Fitting a minibinder to an HxlR family regulator

The surface this binder covers is a stretch of helices and loops on a bacterial transcriptional regulator of the HxlR family. It is rich in leucine and isoleucine, with a few charged side chains among them.

The target sequence: MKTFLHEGICPIRDILSRLGDKWSLLVLTTLYSNGTMRFNDIQRSLGDISQRMLTVTLRSLEADGLVHREVYPEVPPRVEYRLTDSGGI

The starting binder, 91 residues long: SFFNISLEELKELVQYFAKAYEELDEESIQAGQPLPYIIKAKLKRSGDTKKLEKFENHVKEFKEKIKKNNYTKEEYAKEGAKFFKKILKDL

Predicted structure:
Amino acid sequence: MKTFLHEGICPIRDILSRLGDKWSLLVLTTLYSNGTMRFNDIQRSLGDISQRMLTVTLRSLEADGLVHREVYPEVPPRVEYRLTDSGGI
Amino acid sequence: SFFNISLEELKELVQYFAKAYEELDEESIQAGQPLPYIIKAKLKRSGDTKKLEKFENHVKEFKEKIKKNNYTKEEYAKEGAKFFKKILKDL
Repeated sequence: MKTFLHEGICPIRDILSRLGDKWSLLVLTTLYSNGTMRFNDIQRSLGDISQRMLTVTLRSLEADGLVHREVYPEVPPRVEYRLTDSGGI
Repeated sequence: SFFNISLEELKELVQYFAKAYEELDEESIQAGQPLPYIIKAKLKRSGDTKKLEKFENHVKEFKEKIKKNNYTKEEYAKEGAKFFKKILKDL
């Protein structure tokens, strides 16, 4: 369902950009909403993130224990990402 | 780790979400759902177990309230705004 934009608050992307960590919360948001995703699906969902920045962001989220990276032994290997637990609201 | 925002910046972010939930900004409500993941991680790294316990109790209470009630989107957002205000007070 489409929602008309509310006036009176700045866009979420603007506040995140000012804080210097635009992508971590947005990556968590797409995984929270869509469940398990592959790298290219996450990148496509966010729209304007570079491959380099998404790689760095996922690595950081994995290191902090917020995202799980799963490698399936296929040819070529299939790699998927998901949230590590149900800590959201 | 890219979670280098200060406590003051975290408070600014939480205050933003409290207002955005009150104003029914759908994109922000969506992004606010995983925000507790970040808050928990920062509290764990700080080593402040008392703040972490308070935070986790607020999350538990919110989740139980949502589970017990059949809230509309608007009612969920209003409760979420209250949740973030409680979090802000304890940060």

Every structure and effect on binding here is computed, not measured. At the start, the binder's first residues lie by target Asp64, its first helix covers target Ile9 through Leu19, and its second runs past target Leu25 and Leu28 toward Ile89. Each candidate is compared with the parent, the best design so far.

We begin with F3M and I38V. Phe3, in the binder's opening loop, rests on target Asp64 and Leu66, while Ile38, in helix 2, meets target Leu25 and Leu28. The computed verdict is beneficial, and this becomes the parent. Met3 keeps only Asp64 and Val38 grazes Leu28 and Leu66, but binder Phe2 gains target Leu16 and Leu25. Less bulk may let the loop settle, though neither replacement can take the credit alone.

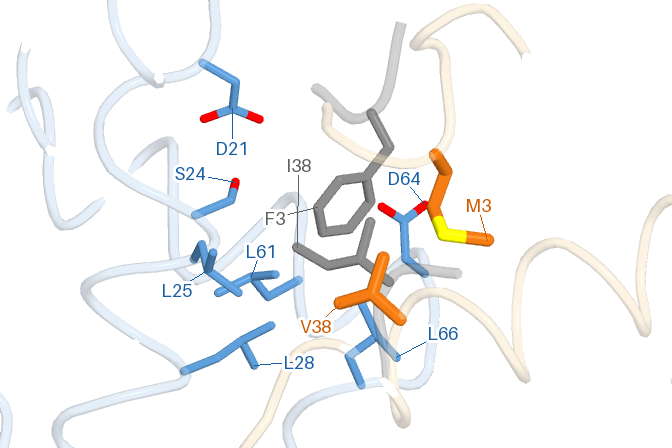
F3M and I38V near target Leu25, Leu28, Asp64 and Leu66, with old side chains gray, new ones orange and target residues blue. Only one of the repeated predictions is pictured each time, with dashes for its possible hydrogen bonds; the discussion ignores those that don't recur across predictions.

Next come L13I and A31Y. Leu13, in helix 1, lies against target Leu19, and Ala31, in helix 2, just brushes target Ile12, Leu25 and Thr29. This sequence is predicted to bind far more loosely. Ile13 keeps Leu19 and Tyr31 reaches Ile12, Leu26 and Thr29, but binder Tyr16 loses target Cys10. The added ring may be displacing its neighbours.

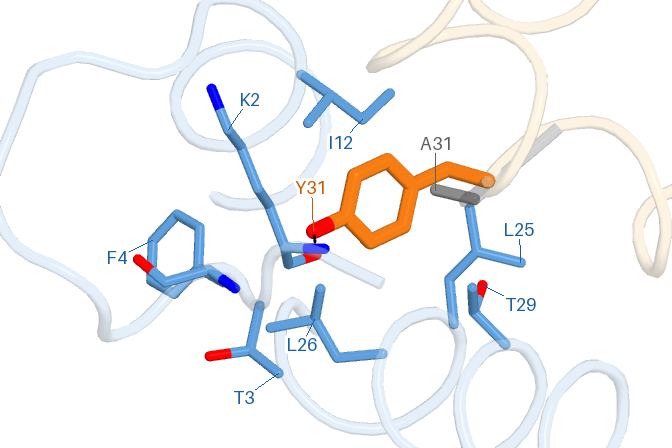
A31Y with target Ile12, Leu25, Leu26 and Thr29.

Now take F2N with M3T. Phe2 touches target Leu16, Asp21 and Leu25, with a backbone hydrogen bond to Asp21, and Met3 touches target Asp64. Versus the parent, the candidate is expected to bind far worse. No reliable pose emerges. Small polar side chains are plausibly poor cover for those leucines.

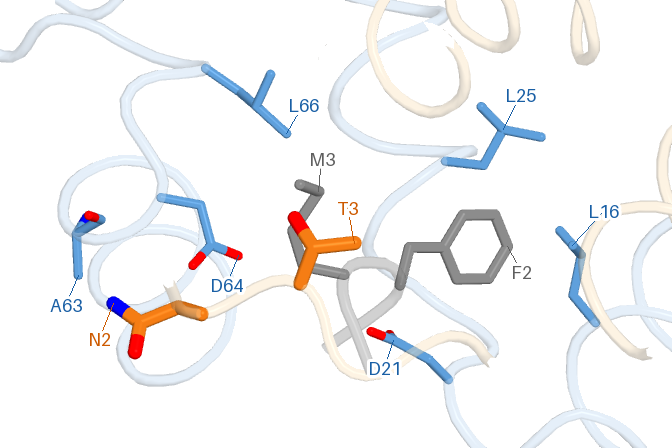
F2N and M3T laid onto the parent's pose, near target Leu16, Asp21, Leu25 and Asp64.

Y16V changes a helix 1 residue that contacts target Ile9, Cys10, Ile12 and Ile15 and hydrogen bonds to the backbone of Cys10 and Ile12. With it, the modelled grip is worse. Val16 touches Pro11, Ile12 and Ile15, but it lacks tyrosine's reach and hydroxyl, and the lost hydrogen bonds probably matter.

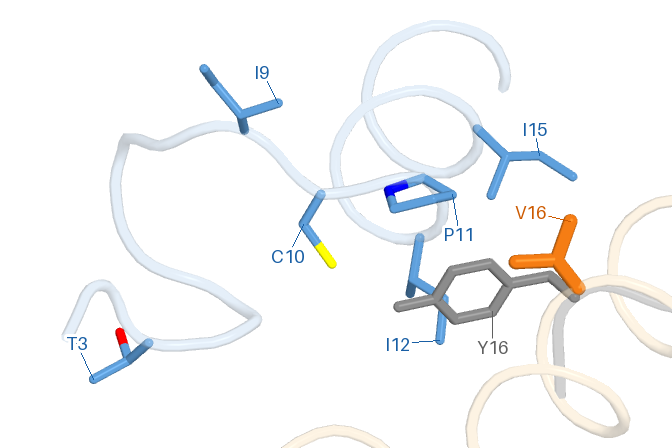
Y16V with target Ile9, Cys10, Pro11, Ile12 and Ile15.

Consider S1F and A31M. Ser1 hydrogen bonds to target Asp64, and Ala31 sits lightly by target Ile12, Leu25 and Thr29. If you make both, predicted binding goes down. Phe1 spreads over target Leu19 through Asp21 and Ser24, and Met31 meets Ile12 and Leu26. Binder Phe2 shifts from target Leu16 and Asp21 toward Leu28 and Leu61, so the new contacts may cost the loop its seat.

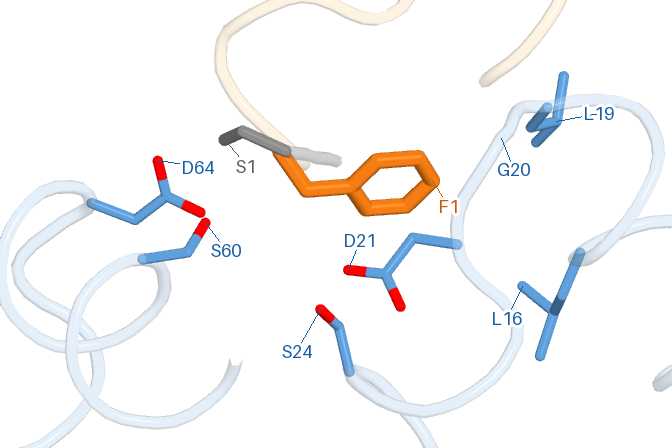
S1F with target Leu19, Gly20, Asp21, Ser24, Ser60 and Asp64.

Q30N and Y37W both fall in helix 2. Gln30 skims target Thr29, while Tyr37 lies on target Leu66, Asp85 and Gly87 and hydrogen bonds to Leu66, Thr84 and Asp85. As a result of the pair, computed affinity decreases sharply. Asn30 still skims Thr29. Trp37 moves onto Leu28, Leu66 and Leu83 without those bonds, and binder Glu27 loses its salt bridge to target Arg13. The larger ring may pry the helix out of place.

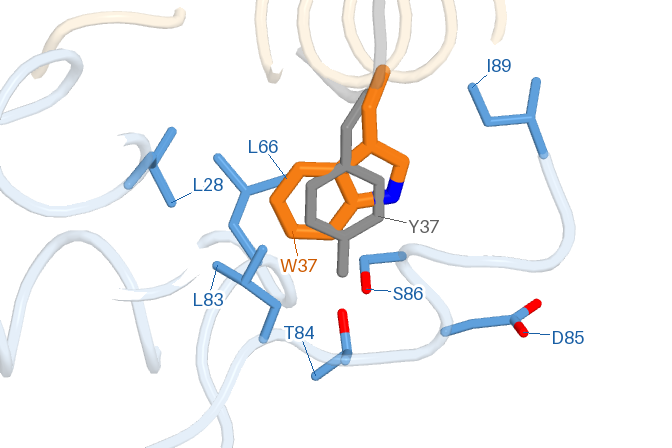
Y37W with target Leu28, Leu66, Leu83, Thr84 and Asp85.

F62L alters a helix 3 residue that rests on target Ile89. The modelled verdict is inconsequential, and the parent stays. Leu62 keeps that contact, although binder Lys63 loses a hydrogen bond to target Gly88. Either hydrophobic side chain seems to serve.

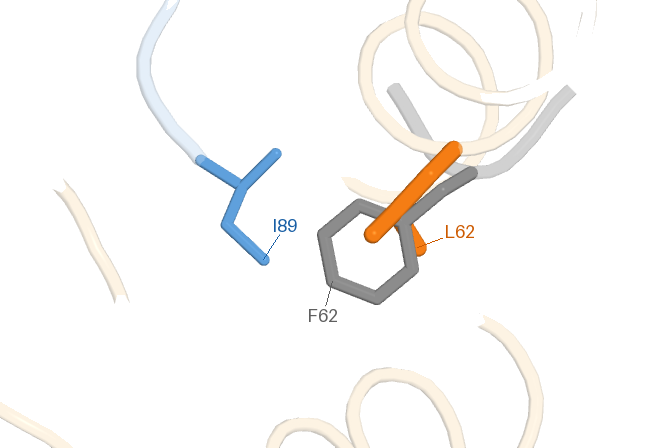
F62L beside target Ile89.

G32N adds a side chain in helix 2, where glycine makes only faint contact with target Ile89. The sequence containing it is predicted to bind much more loosely, and it finds no dependable pose. Perhaps there is no room here, or the helix needs a backbone shape that glycine allows.

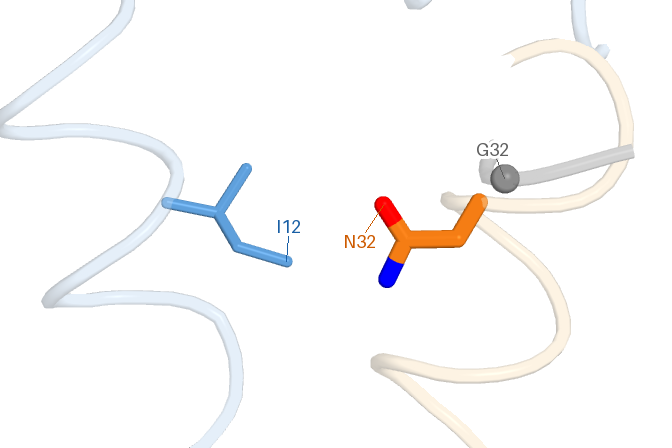
G32N with target Ile12.

L13I appears again, now with Q33K. Leu13 touches target Leu19. Gln33, in helix 2, lies against target Tyr32 and Ile89 and shares a backbone hydrogen bond with Ile89. Against the parent, expected binding is worse. Both new residues keep those contacts, while binder Phe2 loses target Leu16 and binder Arg45 loses a hydrogen bond to target Asp64. The local contacts offer no clear explanation.

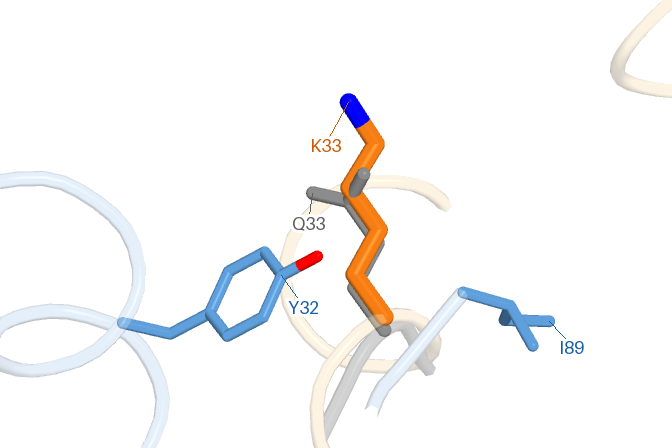
Q33K with target Tyr32 and Ile89.

Now pair A31M with Q33G. Ala31 is close to target Ile12, Leu25 and Thr29, and Gln33 leans on target Tyr32 and Ile89. With these replacements, the binder is predicted to grip worse. Met31 contacts all three of alanine's neighbours plus Leu26, whereas Gly33 retains only the backbone bond to Ile89. Lost packing at 33 or crowding at 31 could be responsible.

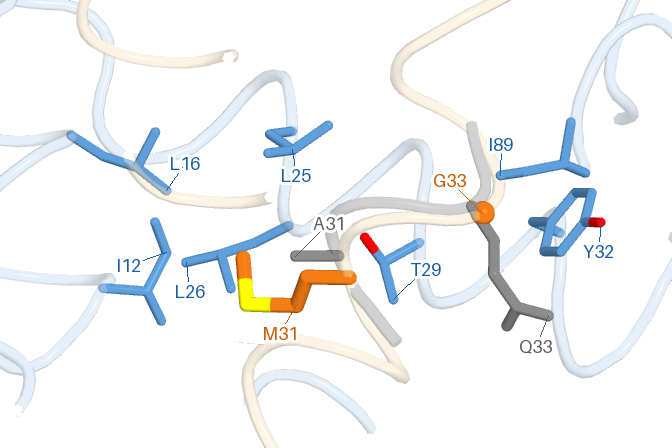
A31M and Q33G with target Ile12, Leu25, Leu26, Thr29, Tyr32 and Ile89.

E9F changes a helix 1 glutamate that lies against target Leu19. Make this replacement, and modelled binding goes down. Phe9 touches the same leucine and nothing new, while binder Phe2 loses target Leu16 and its bond to Asp21. The ring may disturb the opening loop.

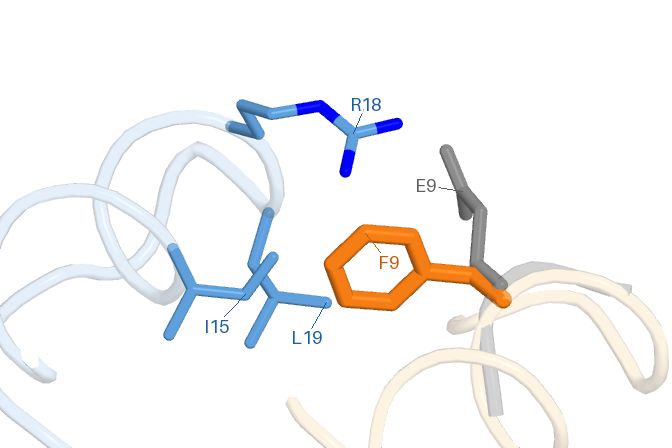
E9F with target Ile15, Arg18 and Leu19.

L13K and A20Q change two helix 1 residues that touch target Leu19 and Ile9, respectively. As a result, predicted affinity falls steeply, and no trustworthy pose is found. Both put long polar side chains against hydrocarbon, a likely mismatch, though we cannot separate their effects.

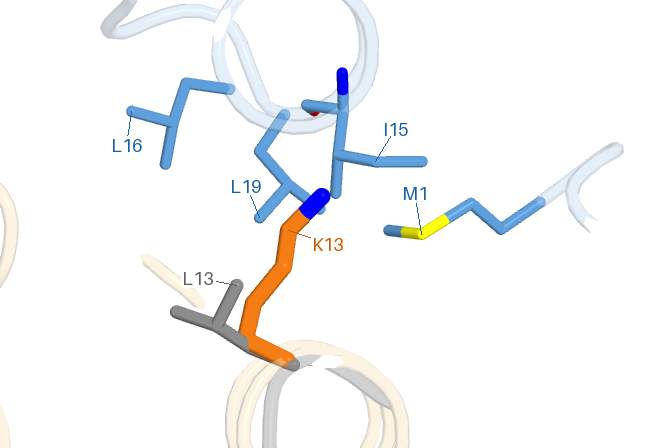
L13K laid onto the parent's pose, near target Ile15, Leu16 and Leu19.

F2L returns us to the loop residue that covers target Leu16, Asp21 and Leu25. The computed verdict is beneficial, and we have a new parent. Leu2 keeps the backbone bond to Asp21 and nestles against Ser24 and Leu25. It remains hydrophobic, unlike the earlier asparagine, and may fit more easily than a flat ring.

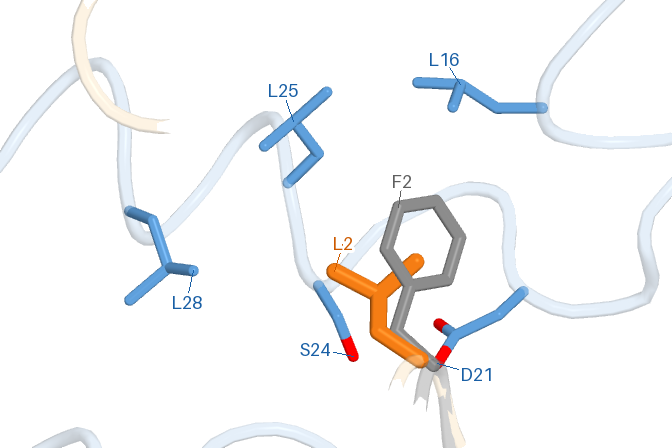
F2L with target Leu16, Asp21, Ser24 and Leu25.

Y16A trims the tyrosine that spans target Ile9, Cys10, Ile12 and Ile15. This sequence is expected to bind more loosely. Ala16 hardly reaches Ile12 and Ile15, both backbone hydrogen bonds disappear, and binder Glu27 loses target Ile12 and Arg13. As with valine, a short side chain apparently cannot do tyrosine's job.

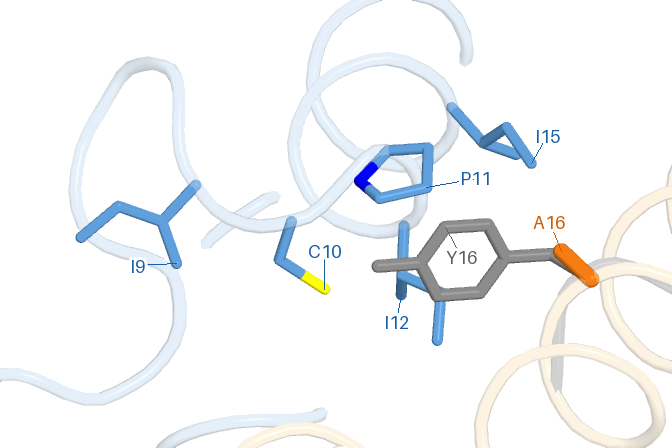
Y16A with target Ile9, Cys10, Ile12 and Ile15.

M3F restores the starting residue where methionine now touches target Asp64 and Leu66. Versus the parent, it is predicted to bind far worse. Phe3 touches the same pair, but binder Ser1 loses its hydrogen bond to Asp64. This isolates position 3, and suggests that a flexible chain suits the present loop better than a rigid ring.

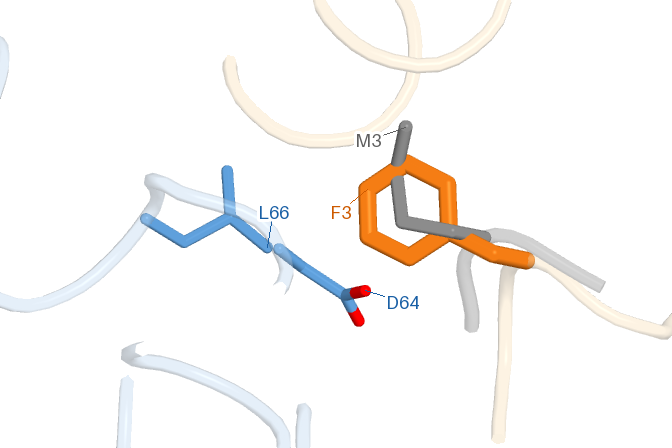
M3F with target Asp64 and Leu66.

Next are K19D and Y37L. Lys19, in helix 1, rests on target Ile9, while Tyr37 contacts target Leu66, Leu83, Asp85 and Gly87 and hydrogen bonds to Leu66, Thr84 and Asp85. With both, the modelled grip is better, and this becomes the parent. Asp19 draws back from Ile9, which binder Glu23 now touches. Leu37 lies along Asp85, Gly87 and Gly88. Tyrosine's hydrogen bonds thus seem dispensable, and size may matter more here, though either replacement could supply the gain.

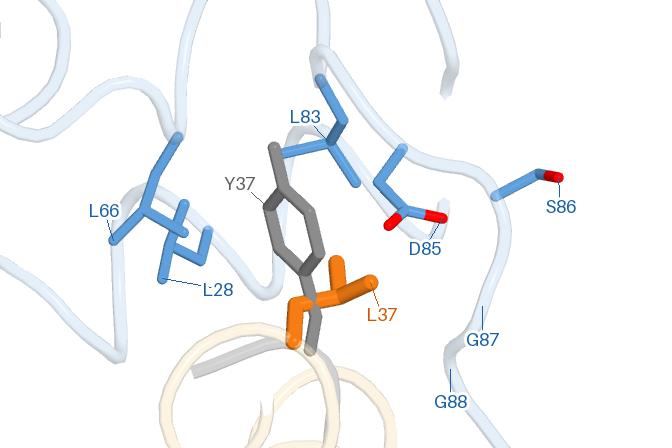
Y37L with target Leu66, Leu83, Asp85, Gly87 and Gly88.

F17Y adds a hydroxyl to a helix 1 ring that sits on target Ile12 and Leu25. If you make it, predicted binding drops a long way. Tyr17 only grazes Leu25, binder Leu2 loses that leucine, and binder Tyr16 loses target Cys10. A polar group probably fits badly in this greasy patch and unsettles its neighbours.

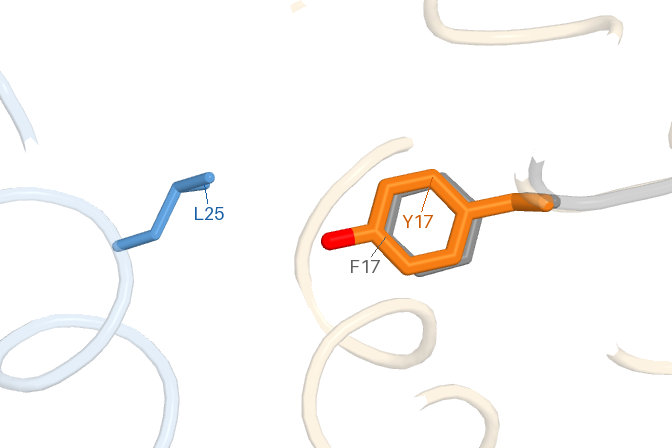
F17Y near target Leu25, with the old binder laid onto the new pose.

The best design therefore carries F2L, F3M, K19D, Y37L and I38V. It is predicted to bind far better than the start, with a confidently modelled interface.

Its sequence: SLMNISLEELKELVQYFADAYEELDEESIQAGQPLPLVIKAKLKRSGDTKKLEKFENHVKEFKEKIKKNNYTKEEYAKEGAKFFKKILKDL

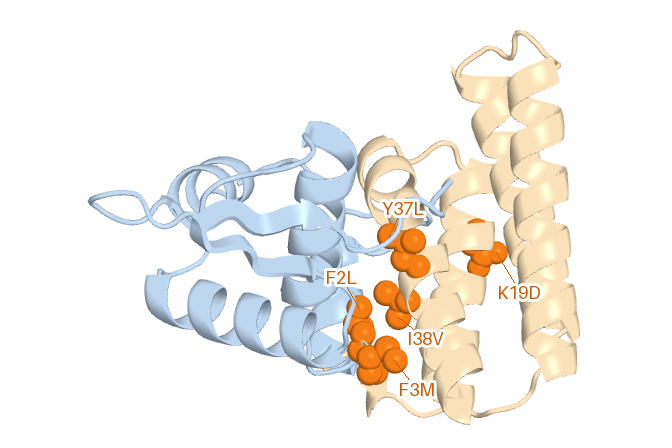
The whole final complex, target pale blue and binder pale orange, with side chains that differ from the start as orange spheres.

So what does this target want? The predictions favor leucine at binder position 2, against target Ser24 and Leu25, and flexible methionine at 3, beside target Asp64. They favor Tyr16 for its reach and hydrogen bonds to the backbone of target Cys10 and Ile12, and hydroxyl-free Phe17 over target Ile12 and Leu25. Around target Ile89, they favor keeping Gly32, and accept either phenylalanine or leucine at 62.

The evidence from paired replacements is less certain. It leans toward binder Leu13 on target Leu19, Gln33 by target Tyr32 and Ile89, small Ala31, and the modest Leu37 and Val38, with Asp19 accompanying one gain. The predictions discourage new rings at binder positions 1, 3, 9 and 31, tryptophan at 37, and polar side chains at 2, 13, 17 and 20. On this surface they tend to favor a comfortable hydrophobic fit over added bulk.